# Side-chain replacements in a minibinder against a clostridial flavodoxin domain-containing protein

The target was a flavodoxin domain-containing protein from Clostridia, possibly a single domain of it.

Target sequence: MSKTVIIYKTKYNNTKKYAGWLAIKINADLYEISDIKSSDLKNYDTIIFGASIENGYIRGVEFIKDNLEKLKNKNVIVFYVGLGLYSLDEIMMFNFLPTYLYKNIKFFELKGDFNYSKLSFIDKLRVSYGSGKIPSNIANYKDEIKNTNKSNLDPILEFLR

Starting binder sequence: MTKLEEIRARKQALIDELKEVEAEANSTGETAELFAKGLELLDKIRSVNKEEALQKAIDALNQ

The predicted pose of the binder on its target:
């Protein structure tokens, strides 16, 4: 019987919400990243790491990089909560070079809530690029966008099944 | 050096340049000029992403 842990790194509620919902759905142990030791990873067959993304960088990604040997023979899933504006190739270039070291990891993007005026410069560019509109003022867009939803977990649940 | 490695190196150089534009925006303000330059870099990165996808497909057919 597989034993699963979900480890999350969040500044924002979105990542914690997704991690909590997922933990209930699959009956997994759940820890914020500061509450688990790398030595505890040996107790699990499946490791799910969830974090928010900023400027294409996954917050707390060093946890994966620093524990690569411990993760080598495990089922490893990473989800990142963002705006849906980064390709997987871009995520790999920003976070996981050289890419061959991370071939055993499955990646999922989950859409989260965001406040437009608080986005980084690169994230503002990506939203503008995706919309085809260059805003003269970031406040021209709705300041608060609510995308967080349990159904966004369906691809992860399907992969785990 | 493989063709895929060359494409990825060009992409990384564009990403680094985009990071420099962001650093300037953070330091001097988010001007229309910096937005325009940033969007140009994103467009170039999008083009290189398409090159990479094509080369991955070619490499897969040759394996």
């Amino acid at each position: 019987m597989s034993k699963t842990v979900i480890i999350y790194k969040t500044k924002y509620n979105n990542t914690k919400k997704y991690a909590g919902w997922l933990a209930i759905k699959i009956n997994a142990d759940l820890y914020e990243i500061s509450d688990i030791k790398s030595s505890d990873l040996k107790n699990y067959d499946t490791i799910i790491f969830g974090a928010s993304i900023e400027n294409g960088y996954i917050r707390g990604v060093e946890f994966i990089k620093d524990n690569l040997e411990k993760l080598k023979n495990k089922n490893v899933i990473v989800f990142y909560v963002g705006l849906g504006l980064y390709s997987l190739d871009e995520i790999m270039m920003f976070n996981f070079l050289p890419t061959y070291l991370y071939k055993n990891i499955k990646f999922f993007e989950l859409k989260g809530d965001f406040n437009y005026s608080k986005l980084s410069f690169i994230d503002k560019l990506r939203v503008s690029y995706g919309s085809g509109k260059i805003p003269s003022n970031i406040a021209n867009y709705k300041d608060e966008i609510k995308n967080t939803n349990k159904s966004n977990l369906d691809p992860i649940l399907e992969f785990l099944r | 050096m493989t063709k895929l490695e060359e494409i990825r190196a060009r992409k990384q150089a564009l990403i680094d340049e985009l990071k420099e534009v962001e650093a300037e925006a953070n330091s001097t303000g988010e001007t229309a000029e910096l937005f325009a330059k940033g969007l140009e870099l994103l467009d170039k990165i999008r083009s290189v992403n398409k090159e990479e996808a094509l080369q991955k497909a070619i490499d897969a057919l040759n394996q």

All structures and changes in binding were computed, and none was measured in the laboratory.

## Design 1: R8Q and E30Y

The R8Q/E30Y variant was predicted to keep roughly the starting binder's affinity. Position 8, in the binder's first helix, made no stable contact with either side chain. In the loop, E30 had rested on target F121 and formed a salt bridge with target K124, whereas Y30 lay against both and reached I138. Added packing may have offset the lost charge pair, although contacts also shifted elsewhere. The starting binder remained the current lead.

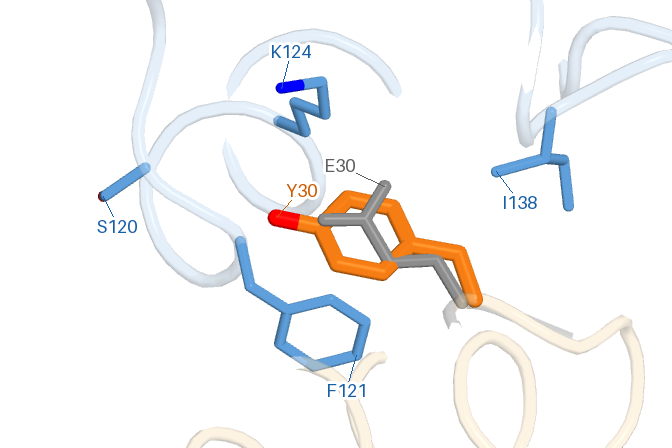
E30Y near target F121, K124 and I138, with the old side chain gray, the new one orange and target residues blue. Throughout, dashed lines are the polar contacts of just the one model drawn; the discussion ignores those that don't recur across predictions.

## Design 2: E22H

Where E22H was made, predicted affinity fell. E22, in the first helix, had lain against target F121 and I122 and hydrogen-bonded to the I122 backbone. The variant could not be placed reliably on the target, but a rigid ring may be unable to reproduce that bond. E22 was retained.

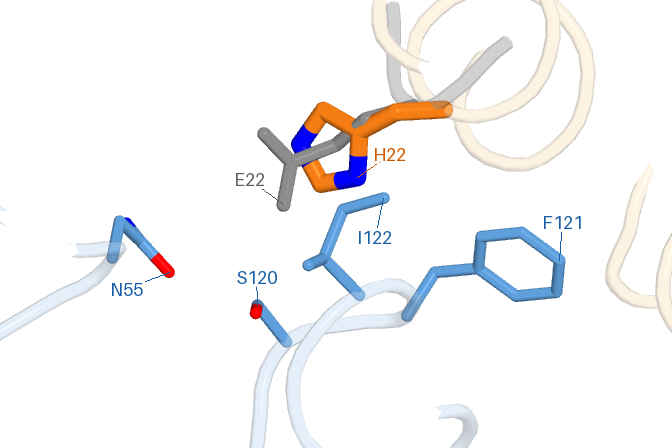
E22H beside target N55, F121 and I122.

## Design 3: L42W

The computed consequence of L42W for complex formation was a loss. L42, in the second helix, had nestled against target L125, R126 and Y129. No dependable binding arrangement emerged with tryptophan, suggesting that its indole was too large for this space. Leucine stayed.

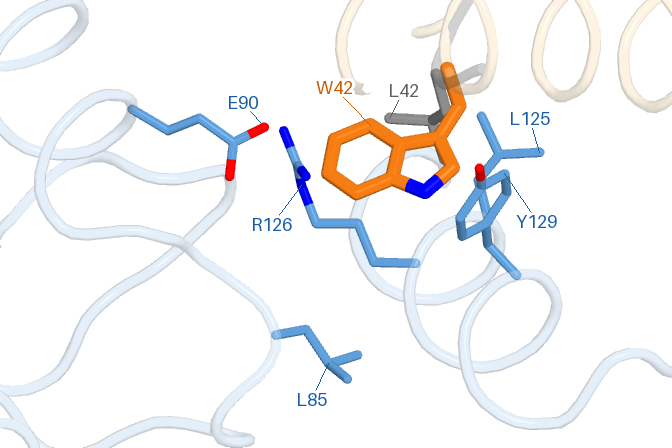
L42W overlaid on the earlier complex, near target L125, R126 and Y129.

## Design 4: K56R

The K56R variant gained predicted affinity. K56, in the second helix, had only grazed target D89, whereas R56 formed a salt bridge with it, plausibly helped by arginine's longer reach. Binder E22 also acquired a hydrogen bond to the target's F121 backbone. This design became the current lead.

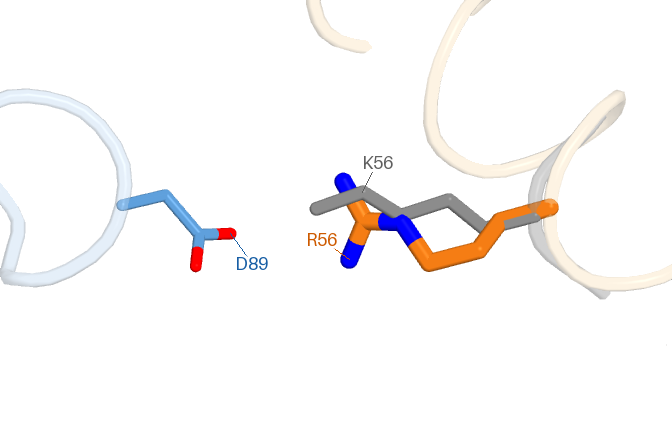
K56R beside target D89.

## Design 5: A25Q

With A25Q, modelled affinity dropped below that of the current lead. A25, in the first helix, had sat against target F121. The variant's placement was uncertain, but a long polar side chain would probably crowd a ring that a methyl group already touched. Alanine was kept.

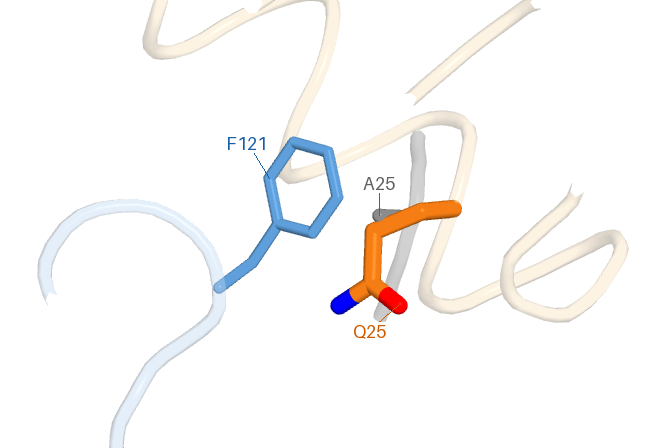
A25Q beside target F121.

## Design 6: E22Q

For E22Q, the predicted effect on complex formation was a gain. Like the glutamate, Q22 packed against target F121 and I122 and hydrogen-bonded to their backbone, although it gave up a bond to target N55. The contacts alone did not explain the improvement. A neutral amide may be easier to bury beside hydrophobic residues than a carboxylate. This variant became the current lead.

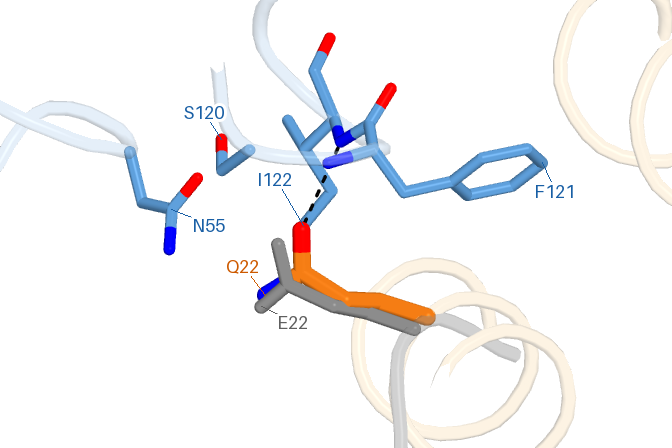
E22Q among target N55, S120, F121 and I122.

## Design 7: Q22I

The Q22I variant suffered a large loss of predicted affinity and had no reliable modelled position on the target. An isoleucine side chain cannot make the hydrogen bonds that Q22 had made to the backbone of target F121 and I122. Together with E22H, this suggested a need for a flexible side chain with a polar tip. Q22 remained.

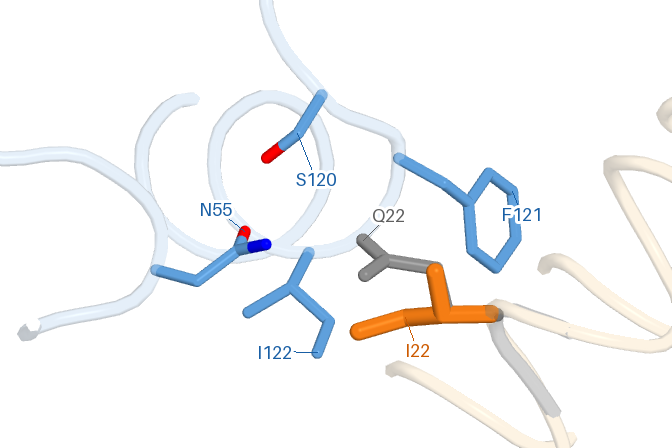
Q22I overlaid on the earlier complex, near target N55, F121 and I122.

## Design 8: D43N

Where D43N was made, computed affinity fell steeply. Both side chains, in the second helix, touched and hydrogen-bonded to target Y129, so the local contacts did not explain the loss. Elsewhere, binder K11 left target M93 and binder I15 left M93 and F94, while the second helix picked up contacts in that region. Aspartate, a stronger acceptor for a tyrosine hydroxyl, may have helped fix the binder's orientation. It was retained.

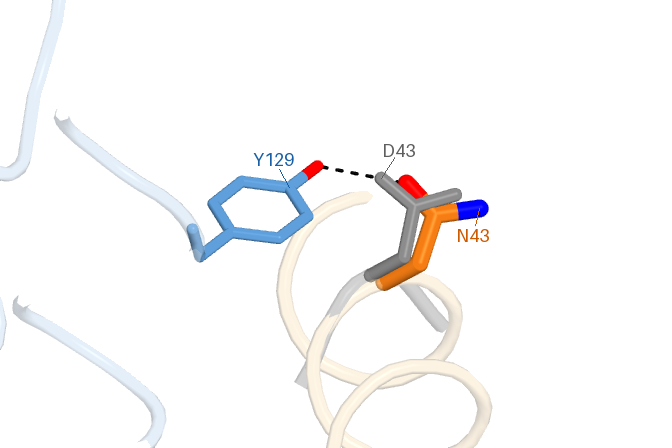
D43N beside target Y129.

## Design 9: L39A

The modelled result of L39A was weaker complex formation. L39, in the second helix, had packed against target L125 and Y129, which alanine scarcely reached. A new contact between binder L34 and target F121 apparently did not compensate for the lost hydrophobic surface. The current lead was unchanged.

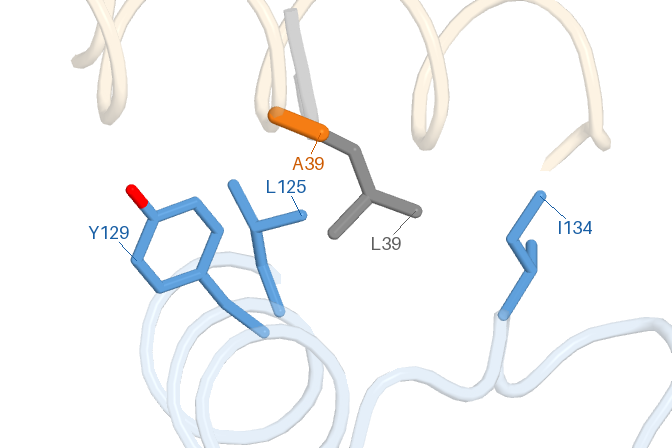
L39A near target L125, Y129 and I134.

## Design 10: L39F

The L39F variant was predicted to bind about as well as the current lead. F39 preserved leucine's packing against target L125 and Y129 and also touched S128. Read alongside L39A, this suggested that the site needed hydrophobic bulk but gained little beyond leucine. The replacement was not adopted.

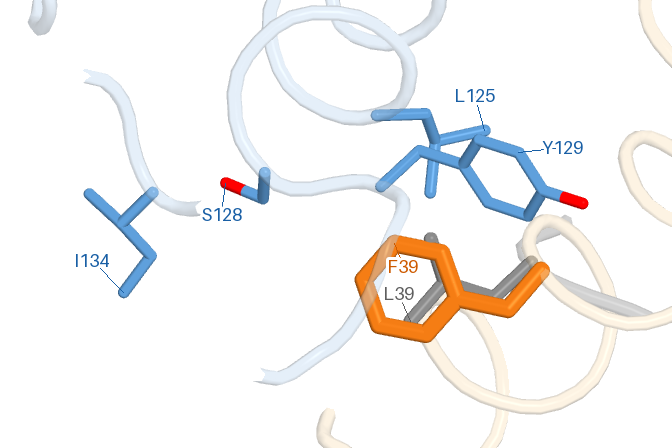
L39F near target L125, S128 and Y129.

## Design 11: K11R and R46Y

Where K11R and R46Y were made together, predicted affinity climbed. In the first helix, R11 leaned on target M93 as the lysine had. In the second, Y46 kept arginine's packing against target Y129 and added a hydrogen bond to target R126, while binder N49 gained one to target E90. Removing a positive charge near R126 may have helped, but neither replacement was tested alone. Both entered the current lead.

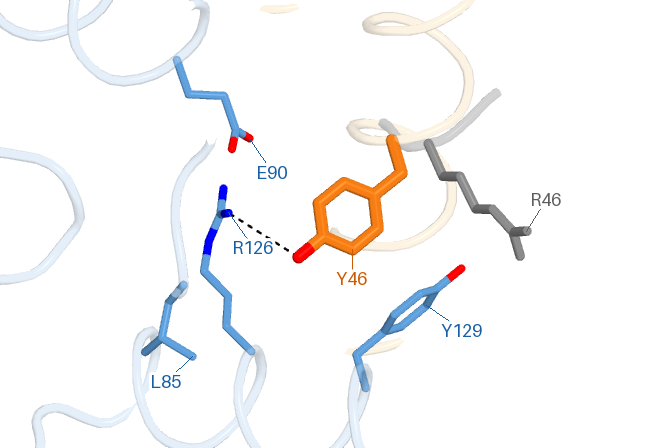
R46Y near target E90, R126 and Y129.

## Design 12: K19F

The computed effect of K19F was stronger complex formation. K19, in the first helix, had touched and hydrogen-bonded to target Y57. F19 gave up that bond but packed against target N55, Y57 and I122. The broader nonpolar contact probably outweighed the lost bond, and this design became the current lead.

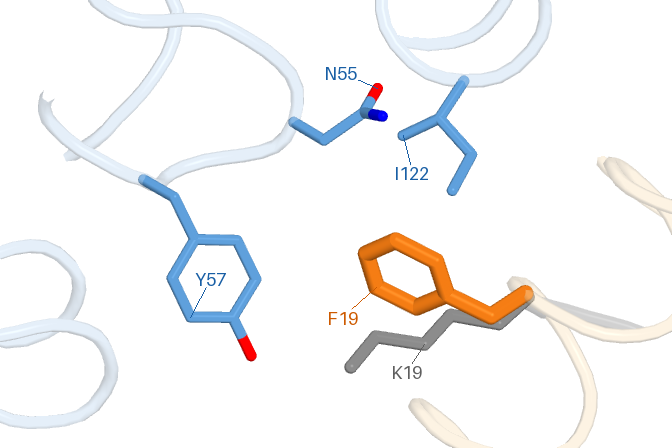
K19F among target N55, Y57 and I122.

## Design 13: R56K

The R56K variant essentially kept its predicted affinity. In this background the restored lysine formed a salt bridge with target D89, as the arginine did. The earlier gain from K56R therefore seemed to reflect the charge pair more than a requirement for arginine. R56 stayed in the current lead.

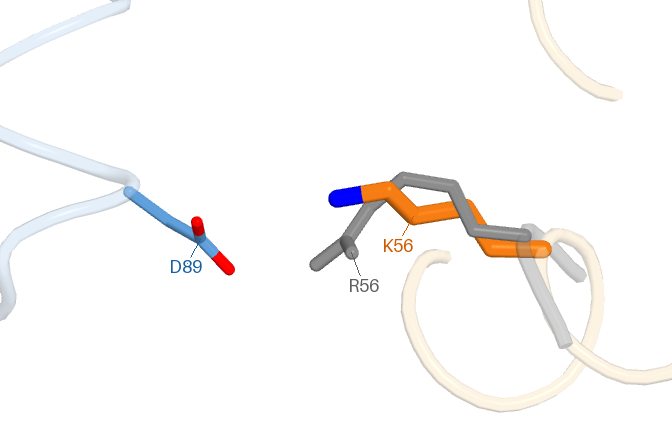
R56K beside target D89.

## Design 14: T28V and A32P

With T28V and A32P, modelled affinity was largely preserved. Neither position 28, in the first helix, nor position 32, in the second, engaged the target consistently before or after, which probably explained the tolerance. Binder I15 lost contact with target M93, and binder L34 with target F121, without evident cost. Neither replacement was carried forward.

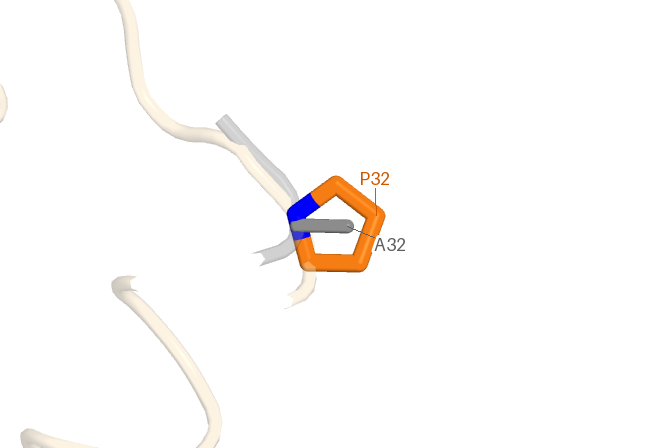
A32P, with no target residue close enough to be drawn.

## Design 15: Q22F and E30Q

For Q22F with E30Q, the predicted consequence was a large loss in complex formation. F22 still lay against target F121 and I122 but lacked the hydrogen bond to the I122 backbone. Q30 stayed on target F121 and exchanged the salt bridge with target K124 for a hydrogen bond. Earlier designs made position 22 the likelier cause, though this pair could not separate the effects. Both were discarded.

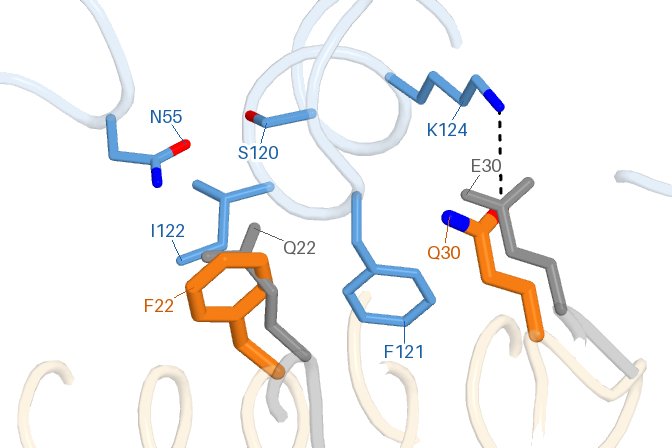
Q22F and E30Q near target F121, I122 and K124.

## Design 16: L42W

The L42W variant of the current lead lost much of its predicted affinity. W42 kept leucine's contacts with target L125, R126 and Y129 and extended to Y86 and F94. However, binder I15 parted from target M93, and the bonds from binder N49 to target E90 and from binder R56 to target D89 disappeared. The indole probably wedged the surfaces apart, consistent with design 3. L42 was retained.

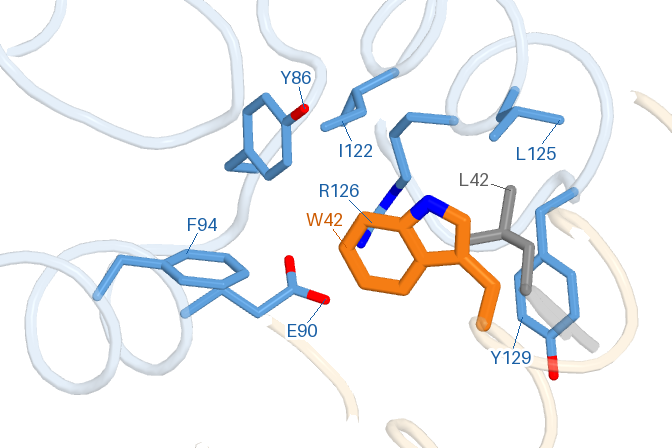
L42W among target Y86, F94, L125, R126 and Y129.

## Overall lead and the target's preferences

The best binder was design 12, carrying K11R, K19F, E22Q, R46Y and K56R. Its interface was modelled with confidence, and its predicted binding was far better than that of the starting binder.

Final binder sequence: MTKLEEIRARRQALIDELFEVQAEANSTGETAELFAKGLELLDKIYSVNKEEALQRAIDALNQ

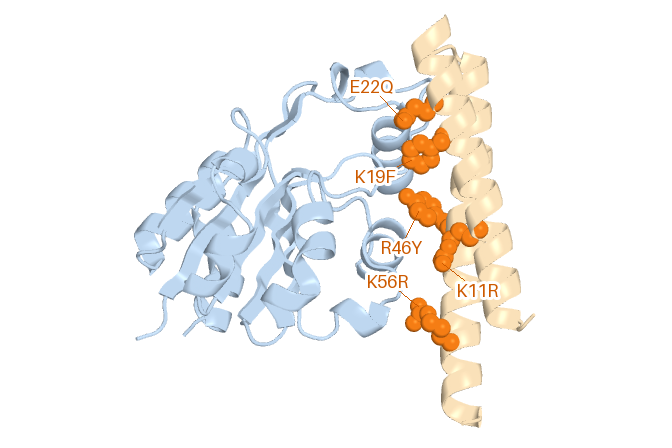
The final complex, with the target pale blue, the binder pale orange and side chains that differ from the start as orange spheres.

The predictions favored a largely hydrophobic face over target F121, I122, L125 and Y129, supplied by binder L18, V21, A25, L34, F35, L39, L42 and Y46. Size mattered where it was tested: alanine suited position 25, leucine suited 42, and leucine or phenylalanine suited 39. Phenylalanine at 19 extended this face to target N55 and Y57, while binder R11 and I15 covered the patch formed by target M93 and F94.

The favored polar residues were glutamine at 22 for the target backbone around I122, aspartate at 43 for target Y129, and arginine or lysine at 56 for target D89. Binder N49 paired with target E90, and binder E30 with target K124, although that salt bridge appeared replaceable.

The predictions argued against rings or branched hydrophobic side chains at 22, glutamine at 25, alanine at 39, tryptophan at 42 and asparagine at 43. Added bulk was favored only where it left the rest of the interface in place.